# Fitting an antibody to the loops and strands of a HicA toxin

Aromatic rings, charged side chains and exposed backbone lie close together at this site on a type II toxin-antitoxin system HicA family toxin from Bacteroidota. A binder must cover the greasy surfaces while offering partners to the polar groups it takes out of water.

Target sequence: MFKYTANNLKKLETLLHEAGYIVRYEKGHFVSGYCVLEQKRVIVVNKYFEAESRINSLLEIMNQLPINEEELSEASRTFLAHNHLQTVKA

Starting antibody Fv: VH: EVQLVQSGAEVKKPGESLKISCKGSGYTSINFAIGWVRQMPGKGLEWMGLIASGTGEIEYSPSFQGQVTISADKSITTAYLQWSSLKASDTAMYYCARSNLDSNEGVDSWGQGTLVTVSS VL: DIVMTQTPLSSPVTLGQPASISCRSSQSLLFVDGSNLLSWLQQRPGQPPRLLIYEASKRFSGVPDRFSGSGAGTDFTLKISRVEAEDVGVYYCMQTLQEPVTFGGGTKVEIK

Predicted complex (target, then binder):
Amino acid sequence: MFKYTANNLKKLETLLHEAGYIVRYEKGHFVSGYCVLEQKRVIVVNKYFEAESRINSLLEIMNQLPINEEELSEASRTFLAHNHLQTVKA
Amino acid sequence: EVQLVQSGAEVKKPGESLKISCKGSGYTSINFAIGWVRQMPGKGLEWMGLIASGTGEIEYSPSFQGQVTISADKSITTAYLQWSSLKASDTAMYYCARSNLDSNEGVDSWGQGTLVTVSS
Amino acid sequence: DIVMTQTPLSSPVTLGQPASISCRSSQSLLFVDGSNLLSWLQQRPGQPPRLLIYEASKRFSGVPDRFSGSGAGTDFTLKISRVEAEDVGVYYCMQTLQEPVTFGGGTKVEIK
């Protein structure tokens, strides 16, 4: 039941920020990717993607990232549960 | 397969306007961009800018900002490059090229080119 | 802007012999995912460019295995293990990490 809306994109960005990740939007000719090195937690999303494609990029990356759910706000934990979103244990 | 078919060669005079086209087919995703590349006679390749399919966003290389207009027709996936007033120095081959943004392959498809000749 | 510098400008080669083309970028082409966003293009006489190599070393679909790419960061090499007549043309390196997309000046491969 997950809806591909700008509001849900914002909630995903907020969740990832709470988990210690920096989400950047950059113009280039690449597929979105991430790096987890030396306390650097960086996600790069292609800026040419519209909201649905940005959401899909973040969901795919999130399935590969360690996320400590105890560090998330109550709102973000509720967002995960309500939308049946899965995370990888930190 | 992605195919890019460009409009035919043009012979123009300085001061005339021109709009050339690039019609794409075979796209399997909305995550692509159509770019324009200039090749002056006997010279290398110069990226002019692009239009992104998903957002409709248009970007220009700083060297070409204000010199040309990039646009597209939403209904047929045709991109356009146009000049309001051609100069003799605009004589070149112009390619359209597709960037696949779902892959690091990047610029992976090229049109056949449109030769533009501007002379008195 | 990322400046791309190719050497040599011209590479005359005897048929069946190897060719090697060098490309240097003014900035690292390393992307966040660990790949280097450096491509090699071939432009045969009278034809549009075509993609040969992407991510510094990966051959694009349909490209013969006599073409190989190597390098990382700022230094990259395209090699043709045994040059054939159909390999005549101009070769360009291209970076796709950031805009504007930039190209090397080209290397003309010709048969001597």
């Amino acid at each position: 039941m997950f809806k591909y809306t700008a509001n849900n994109l914002k909630k995903l960005e907020t969740l990832l920020h709470e988990a210690g990740y920096i989400v950047r939007y950059e113009k280039g000719h690449f597929v979105s990717g991430y790096c987890v090195l030396e306390q650097k937690r960086v996600i790069v999303v292609n800026k040419y993607f519209e909201a649905e494609s940005r959401i899909n990029s973040l969901l795919e990356i999130m399935n590969q990232l360690p996320i400590n759910e105890e560090e998330l706000s109550e709102a973000s934990r509720t967002f995960l549960a309500h939308n049946h979103l899965q995370t990888v244990k930190a | 397969e992605v195919q890019l078919v460009q409009s035919g060669a043009e012979v123009k005079k300085p001061g005339e306007s021109l709009k050339i086209s690039c019609k794409g087919s075979g796209y399997t995703s909305i995550n692509f961009a159509i770019g324009w590349v200039r090749q002056m006679p006997g010279k290398g390749l110069e990226w002019m800018g692009l239009i992104a399919s998903g957002t409709g966003e248009i970007e220009y290389s700083p060297s070409f900002q204000g010199q040309v207009t990039i646009s597209a027709d939403k209904s047929i996936t045709t991109a356009y490059l146009q000049w309001s007033s051609l100069k003799a120095s605009d004589t070149a081959m112009y390619y359209c090229a597709r960037s696949n943004l779902d892959s690091n392959e990047g610029v992976d498809s090229w049109g056949q080119g449109t030769l533009v000749t501007v002379s008195s | 802007d990322i400046v791309m510098t190719q050497t040599p400008l011209s590479s005359p080669v005897t048929l069946g012999q190897p060719a090697s083309i060098s490309c240097r970028s003014s900035q690292s082409l390393l992307f966040v995912d660990g790949s280097n966003l450096l491509s090699w293009l071939q432009q045969r006489p009278g034809q549009p460019p075509r993609l040969l190599i992407y991510e510094a070393s990966k051959r694009f679909s349909g490209v013969p295995d006599r073409f190989s790419g190597s390098g990382a960061g700022t230094d990259f090499t395209l090699k043709i293990s045994r040059v054939e007549a159909e390999d005549v043309g101009v070769y360009y390196c291209m970076q796709t990490l950031q805009e504007p997309v930039t190209f090397g000046g080209g290397t003309k491969v010709e048969i001597k």

All structures and outcomes here come from computed predictions, not measurements. H: and L: mark the binder's heavy and light chains, each numbered sequentially, and unprefixed residues belong to the target. Each trial modifies the template, the best design so far.

## The acidic edge and the His29 loop

H:p.Ile30Lys/H:p.Ser103Thr yields a binder predicted to grip the target more firmly than the starting design. In CDR-H1, H:Ile30 merely rests against Glu50, whereas lysine forms salt bridges with Glu50 and Glu52. In CDR-H3, H:Thr103 turns a glancing contact into a backbone hydrogen bond with Val31. Either could supply the gain, and both enter the template.

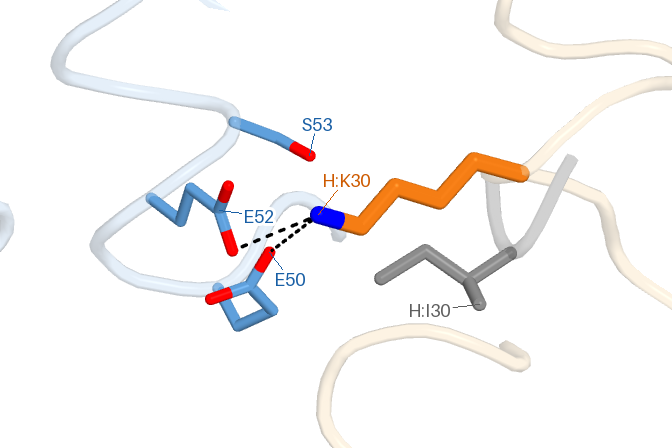
H:p.Ile30Lys beside Glu50, Glu52 and Ser53, with the old side chain gray, the new one orange and target residues blue. These views use one predicted model apiece and draw its polar contacts as dashes; the description keeps to bonds found in a majority of the models.

L:p.Glu99Asp makes predicted binding stronger. This CDR-L3 residue keeps its hydrogen bonds to His29 and Tyr48 and adds a backbone hydrogen bond with Lys27. The shorter acid probably lets the loops settle closer together. It is carried forward.

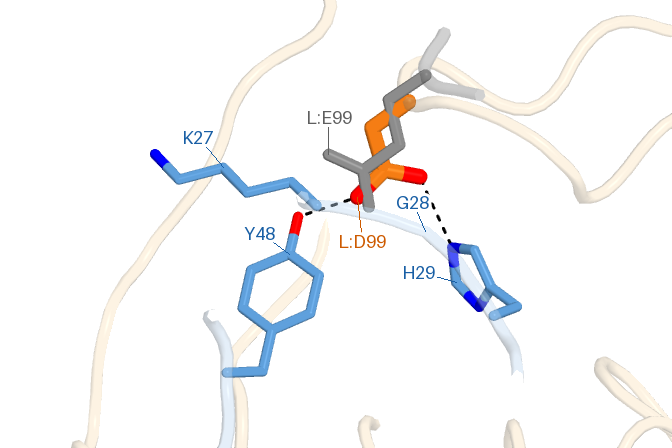
L:p.Glu99Asp with Lys27, Gly28, His29 and Tyr48.

## Around His29 and Tyr48

With H:p.Ala52Trp/H:p.Ser99Leu introduced, predicted affinity falls sharply. In the template, H:Ala52 of CDR-H2 lies against Tyr48, and H:Ser99 of CDR-H3 hydrogen-bonds to His29. The variant cannot be placed reliably, so crowding and a lost hydroxyl are only plausible explanations.

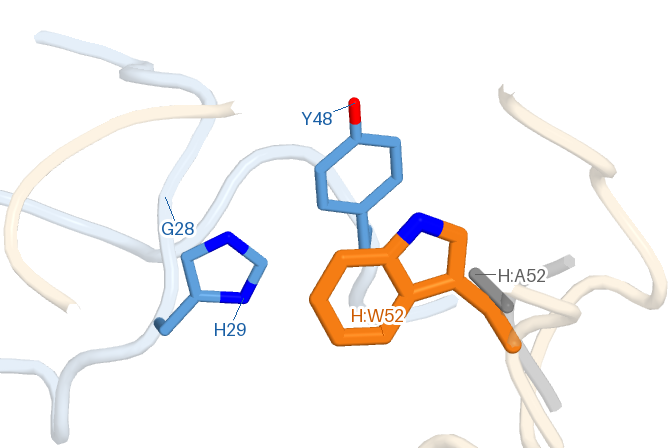
H:p.Ala52Trp with Gly28, His29 and Tyr48.

H:p.Glu57Asp/L:p.Val101Ala yields a binder expected to hold about as firmly as the template. H:Asp57 trades the Lys27 salt bridge for contact with Tyr48, and L:Ala101 largely withdraws from His29. New packing nearby, including H:Thr55 against Tyr48, may compensate. Neither substitution is kept.

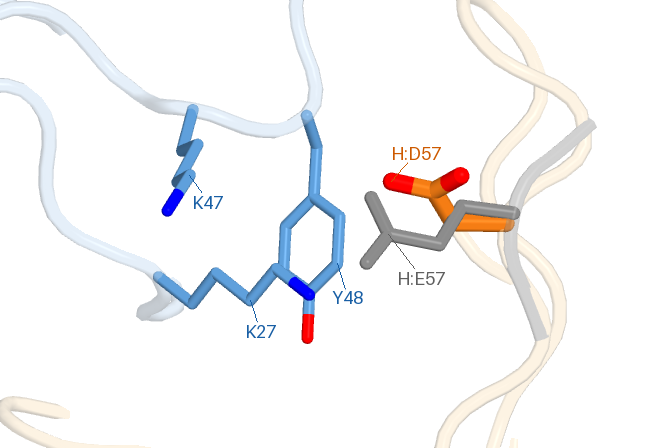
H:p.Glu57Asp with Lys27, Lys47 and Tyr48.

H:p.Leu50His/H:p.Thr103Phe makes modelled binding much weaker. A polar ring replaces the leucine against Tyr48, and a bulky one enters where the binder's backbone meets Val31. Either might disturb the fit, but there is no trustworthy bound structure to inspect.

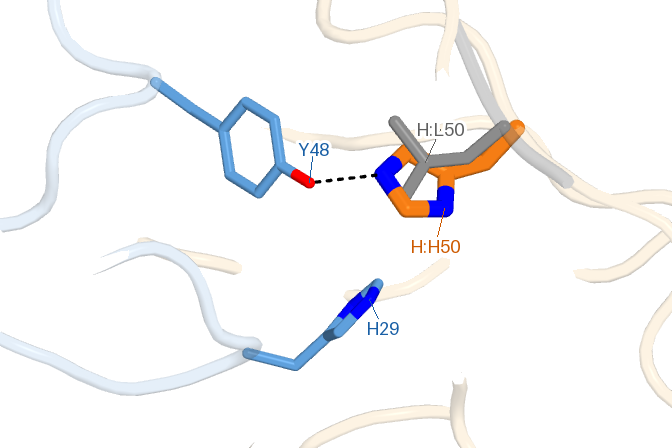
H:p.Leu50His with His29 and Tyr48.

With L:p.Asp99Asn introduced, computed affinity drops steeply. The amide still hydrogen-bonds to His29 and Tyr48, but the backbone bond to Lys27 and the packing against Tyr48 disappear. Since asparagine nearly matches aspartate in size, negative charge near Lys27 probably matters.

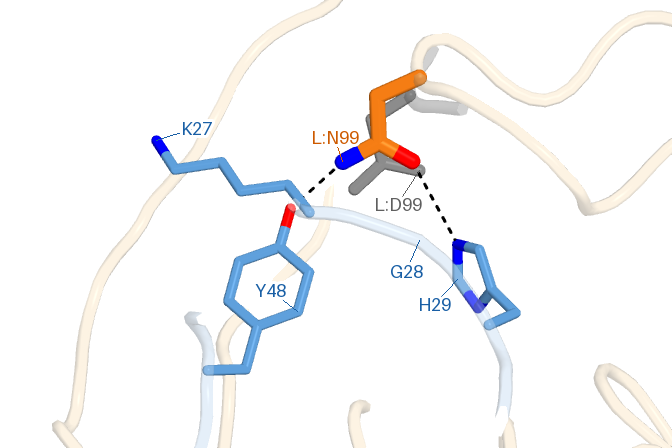
L:p.Asp99Asn with Lys27, Gly28, His29 and Tyr48.

## The rim and its charges

H:p.Asn100Asp yields a binder whose predicted grip is about the same as the template's. Neither residue makes lasting contact with the target from this CDR-H3 position, which may explain the indifference. The template keeps asparagine.

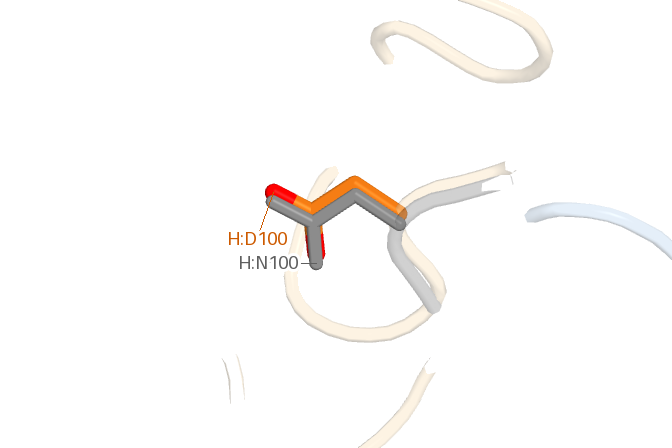
H:p.Asn100Asp, with no target residue near enough to draw.

H:p.Lys30Ile/L:p.Asp99Glu makes predicted binding weaker. Restoring these starting residues removes the salt bridges to Glu50 and Glu52, along with the light chain's hydrogen bonds to Tyr48 and the Lys27 backbone. This agrees with the earlier gains, without separating the cost of each reversal.

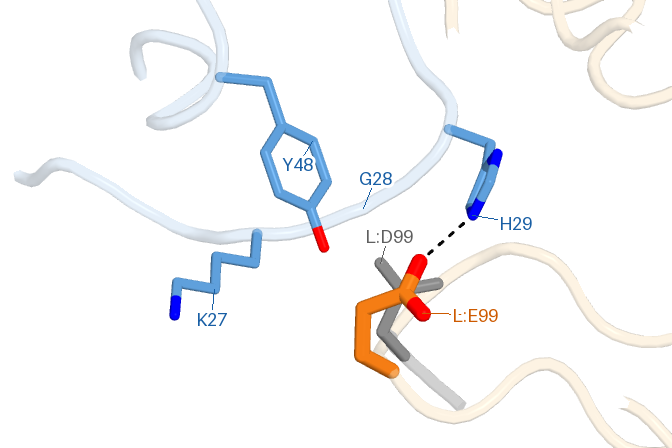
L:p.Asp99Glu with Lys27, Gly28, His29 and Tyr48.

With H:p.Thr55His/L:p.Leu37Tyr introduced, expected affinity falls. The new rings still touch Glu50 and Phe30, respectively. Elsewhere, however, H:Thr103 loses its bond to Val31, H:Asn104 leaves Phe30, and L:Val32 leaves Val42. The added bulk may displace neighboring loops.

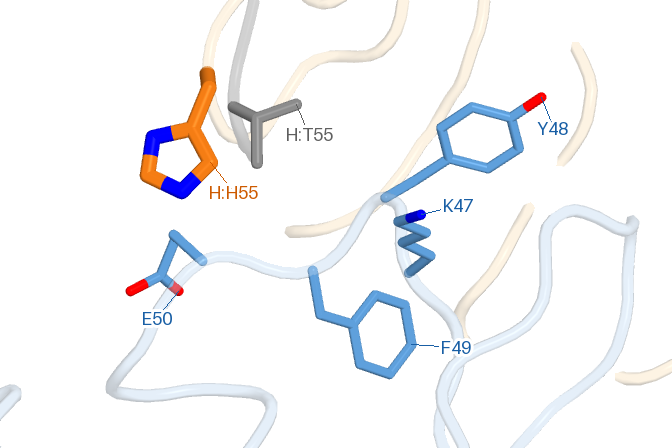
H:p.Thr55His with Lys47, Tyr48, Phe49 and Glu50.

H:p.Glu59Lys yields a binder predicted to grip less firmly than the template. A CDR-H2 salt bridge to Lys27 gives way to adjacent positive charges, making repulsion a likely cause. H:Leu101 also loses contact with Phe49.

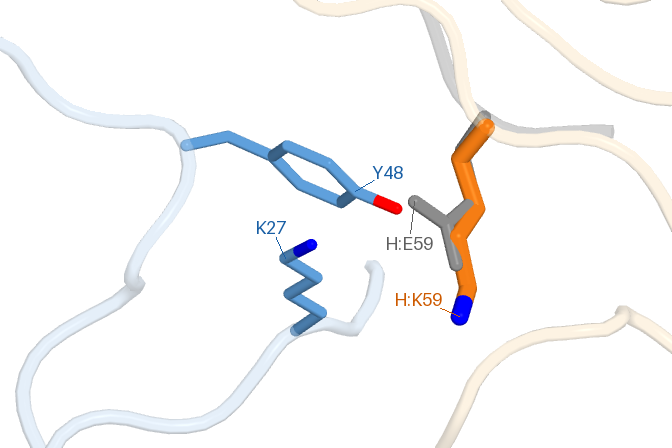
H:p.Glu59Lys with Lys27 and Tyr48.

## Phe30 and the strand surface

L:p.Val32Gly/L:p.Leu37Phe makes computed binding far weaker. In CDR-L1, L:Val32 covers Gly33, Tyr34, Cys35, Val42 and Val44, a largely nonpolar patch that glycine only grazes. L:Phe37 still meets Phe30, but CDR-H3 loses contacts with Phe30 and Val31. Both the missing valine and the added ring could contribute.

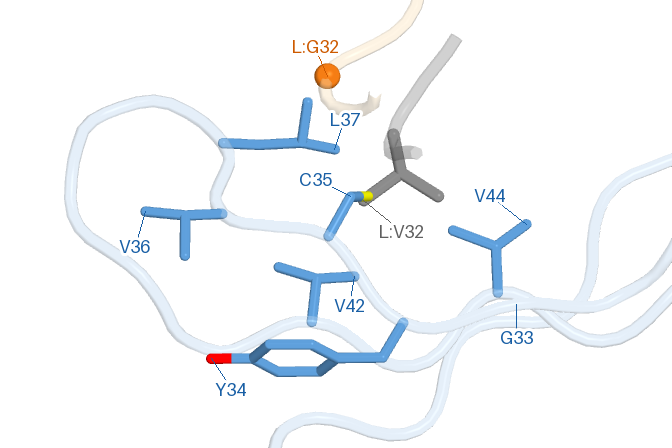
L:p.Val32Gly with Gly33, Tyr34, Cys35, Val42 and Val44.

With L:p.Val32Leu introduced, predicted affinity falls a long way. Leucine retains only Cys35 and Val44 from that patch, and the same CDR-H3 contacts vanish. Hydrophobicity alone seems insufficient: valine's compact, branched shape probably lets the neighboring loops seat together.

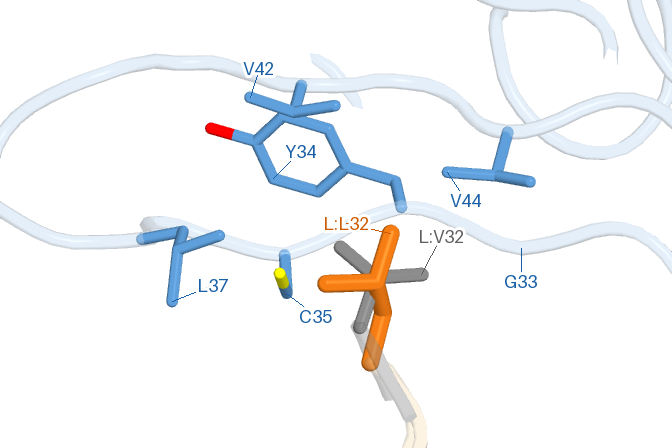
L:p.Val32Leu with Gly33, Tyr34, Cys35, Val42 and Val44.

H:p.Thr103Ser/L:p.Phe31Tyr yields a binder modelled to hold less firmly than the template. L:Tyr31 stays against Phe30 and Val44 and gains a hydrogen bond to the Val31 backbone. Meanwhile, H:Ser103 loses its own bond to Val31, and packing by L:Val32 and H:Leu101 thins. The new bond apparently cannot repay those losses.

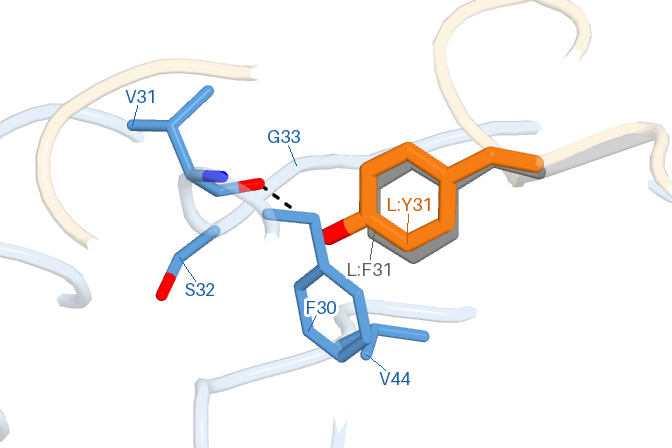
L:p.Phe31Tyr with Phe30, Val31 and Val44.

## Beside Phe49

H:p.Asn100Asp/H:p.Asp102Tyr makes predicted binding stronger. H:Asp102 only brushes Val31 and Phe49, whereas tyrosine lies against Phe49, giving that ring an aromatic neighbor in place of a charge. H:Asp100 still has no stable target contact and changes little alone, so tyrosine is the likelier contributor. Both join the template.

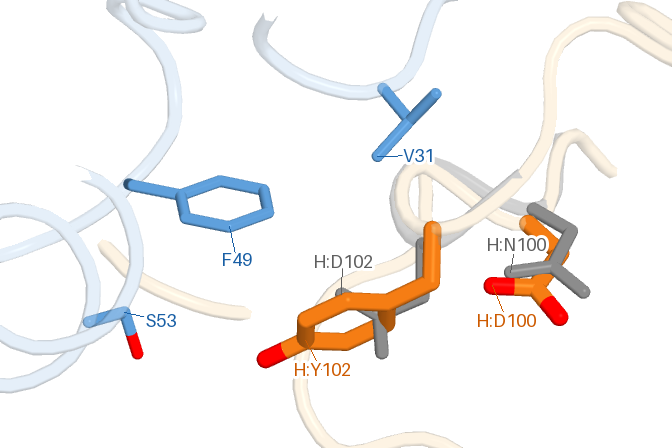
H:p.Asn100Asp/H:p.Asp102Tyr with Val31, Phe49 and Ser53.

With H:p.Asn31Pro/L:p.Asp33Ser introduced, modelled affinity falls. Proline keeps the Phe49 contact but loses asparagine's hydrogen bond to Ser53. The salt bridges of neighboring H:Lys30 also break, perhaps because proline constrains CDR-H1. The light-chain position only skims Tyr34 before and after.

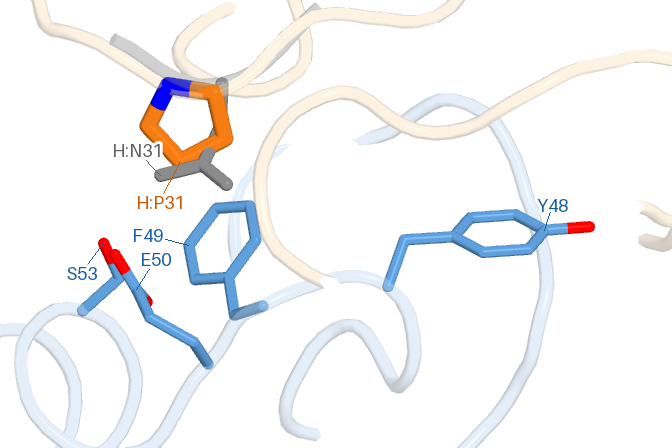
H:p.Asn31Pro with Tyr48, Phe49, Glu50 and Ser53.

## The flanks of the His29 loop

H:p.Glu57Gly/L:p.Phe31Gly yields a binder predicted to grip far less firmly than the template. The substitutions remove an acid paired with Lys27 and a ring covering Phe30 and Val44. Lost contacts and floppier loops are reasonable suspects, although no dependable bound arrangement emerges.

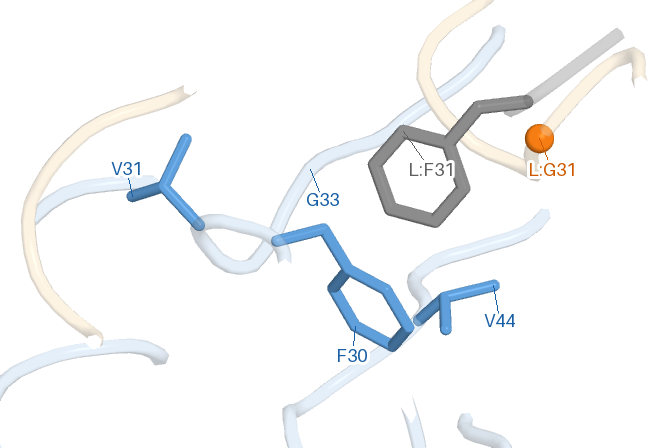
L:p.Phe31Gly, laid onto the template's pose, with Phe30, Val31, Gly33 and Val44.

H:p.Ala52Val/L:p.Asp99Ser makes expected binding much weaker. H:Val52 still touches Tyr48. L:Ser99 keeps hydrogen bonds to Tyr48 and the Lys27 backbone but loses the bond to His29, and the H:Lys30 salt bridges disappear. This fits a preference for an acid at L:99, though valine's extra bulk may share the blame.

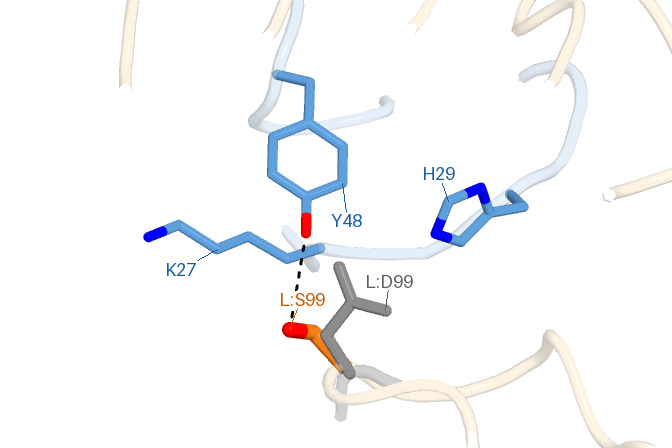
L:p.Asp99Ser with Lys27, His29 and Tyr48.

## The whole interface

The best design carries H:p.Ile30Lys/H:p.Asn100Asp/H:p.Asp102Tyr/H:p.Ser103Thr/L:p.Glu99Asp. It is predicted to bind far more strongly than the starting design, with a confidently modelled interface.

Final sequence: VH: EVQLVQSGAEVKKPGESLKISCKGSGYTSKNFAIGWVRQMPGKGLEWMGLIASGTGEIEYSPSFQGQVTISADKSITTAYLQWSSLKASDTAMYYCARSDLYTNEGVDSWGQGTLVTVSS VL: DIVMTQTPLSSPVTLGQPASISCRSSQSLLFVDGSNLLSWLQQRPGQPPRLLIYEASKRFSGVPDRFSGSGAGTDFTLKISRVEAEDVGVYYCMQTLQDPVTFGGGTKVEIK

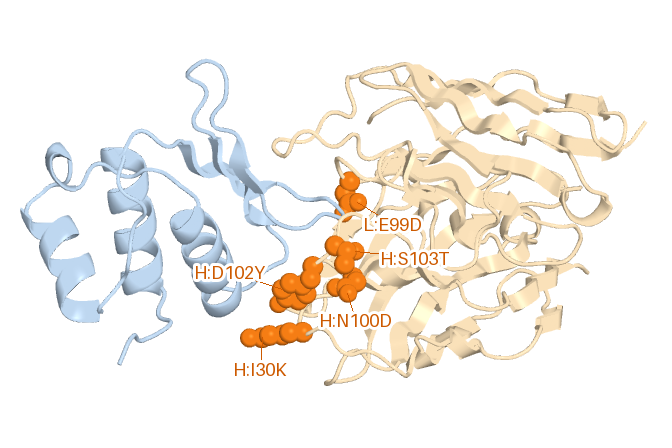
The final complex, with the target pale blue, the binder pale orange and side chains that differ from the start as orange spheres.

The clearest predicted preferences are for a short acid at L:99, among Lys27, His29 and Tyr48, compact valine at L:32 on the strands, and glutamate over lysine at H:59, facing Lys27. Paired substitutions also support a positive charge at H:30 for Glu50 and Glu52, an aromatic ring at H:102 for Phe49, and threonine at H:103 along the Val31 backbone.

Less directly, the predictions favor keeping small H:Ala52 and H:Ser99, hydrogen-bonding H:Asn31, and nonpolar H:Leu50, L:Phe31 and L:Leu37. They disfavor neutralizing L:Asp99, resizing L:Val32, placing positive charge beside Lys27, adding bulk around His29 and Tyr48, and replacing contact residues with glycine or proline.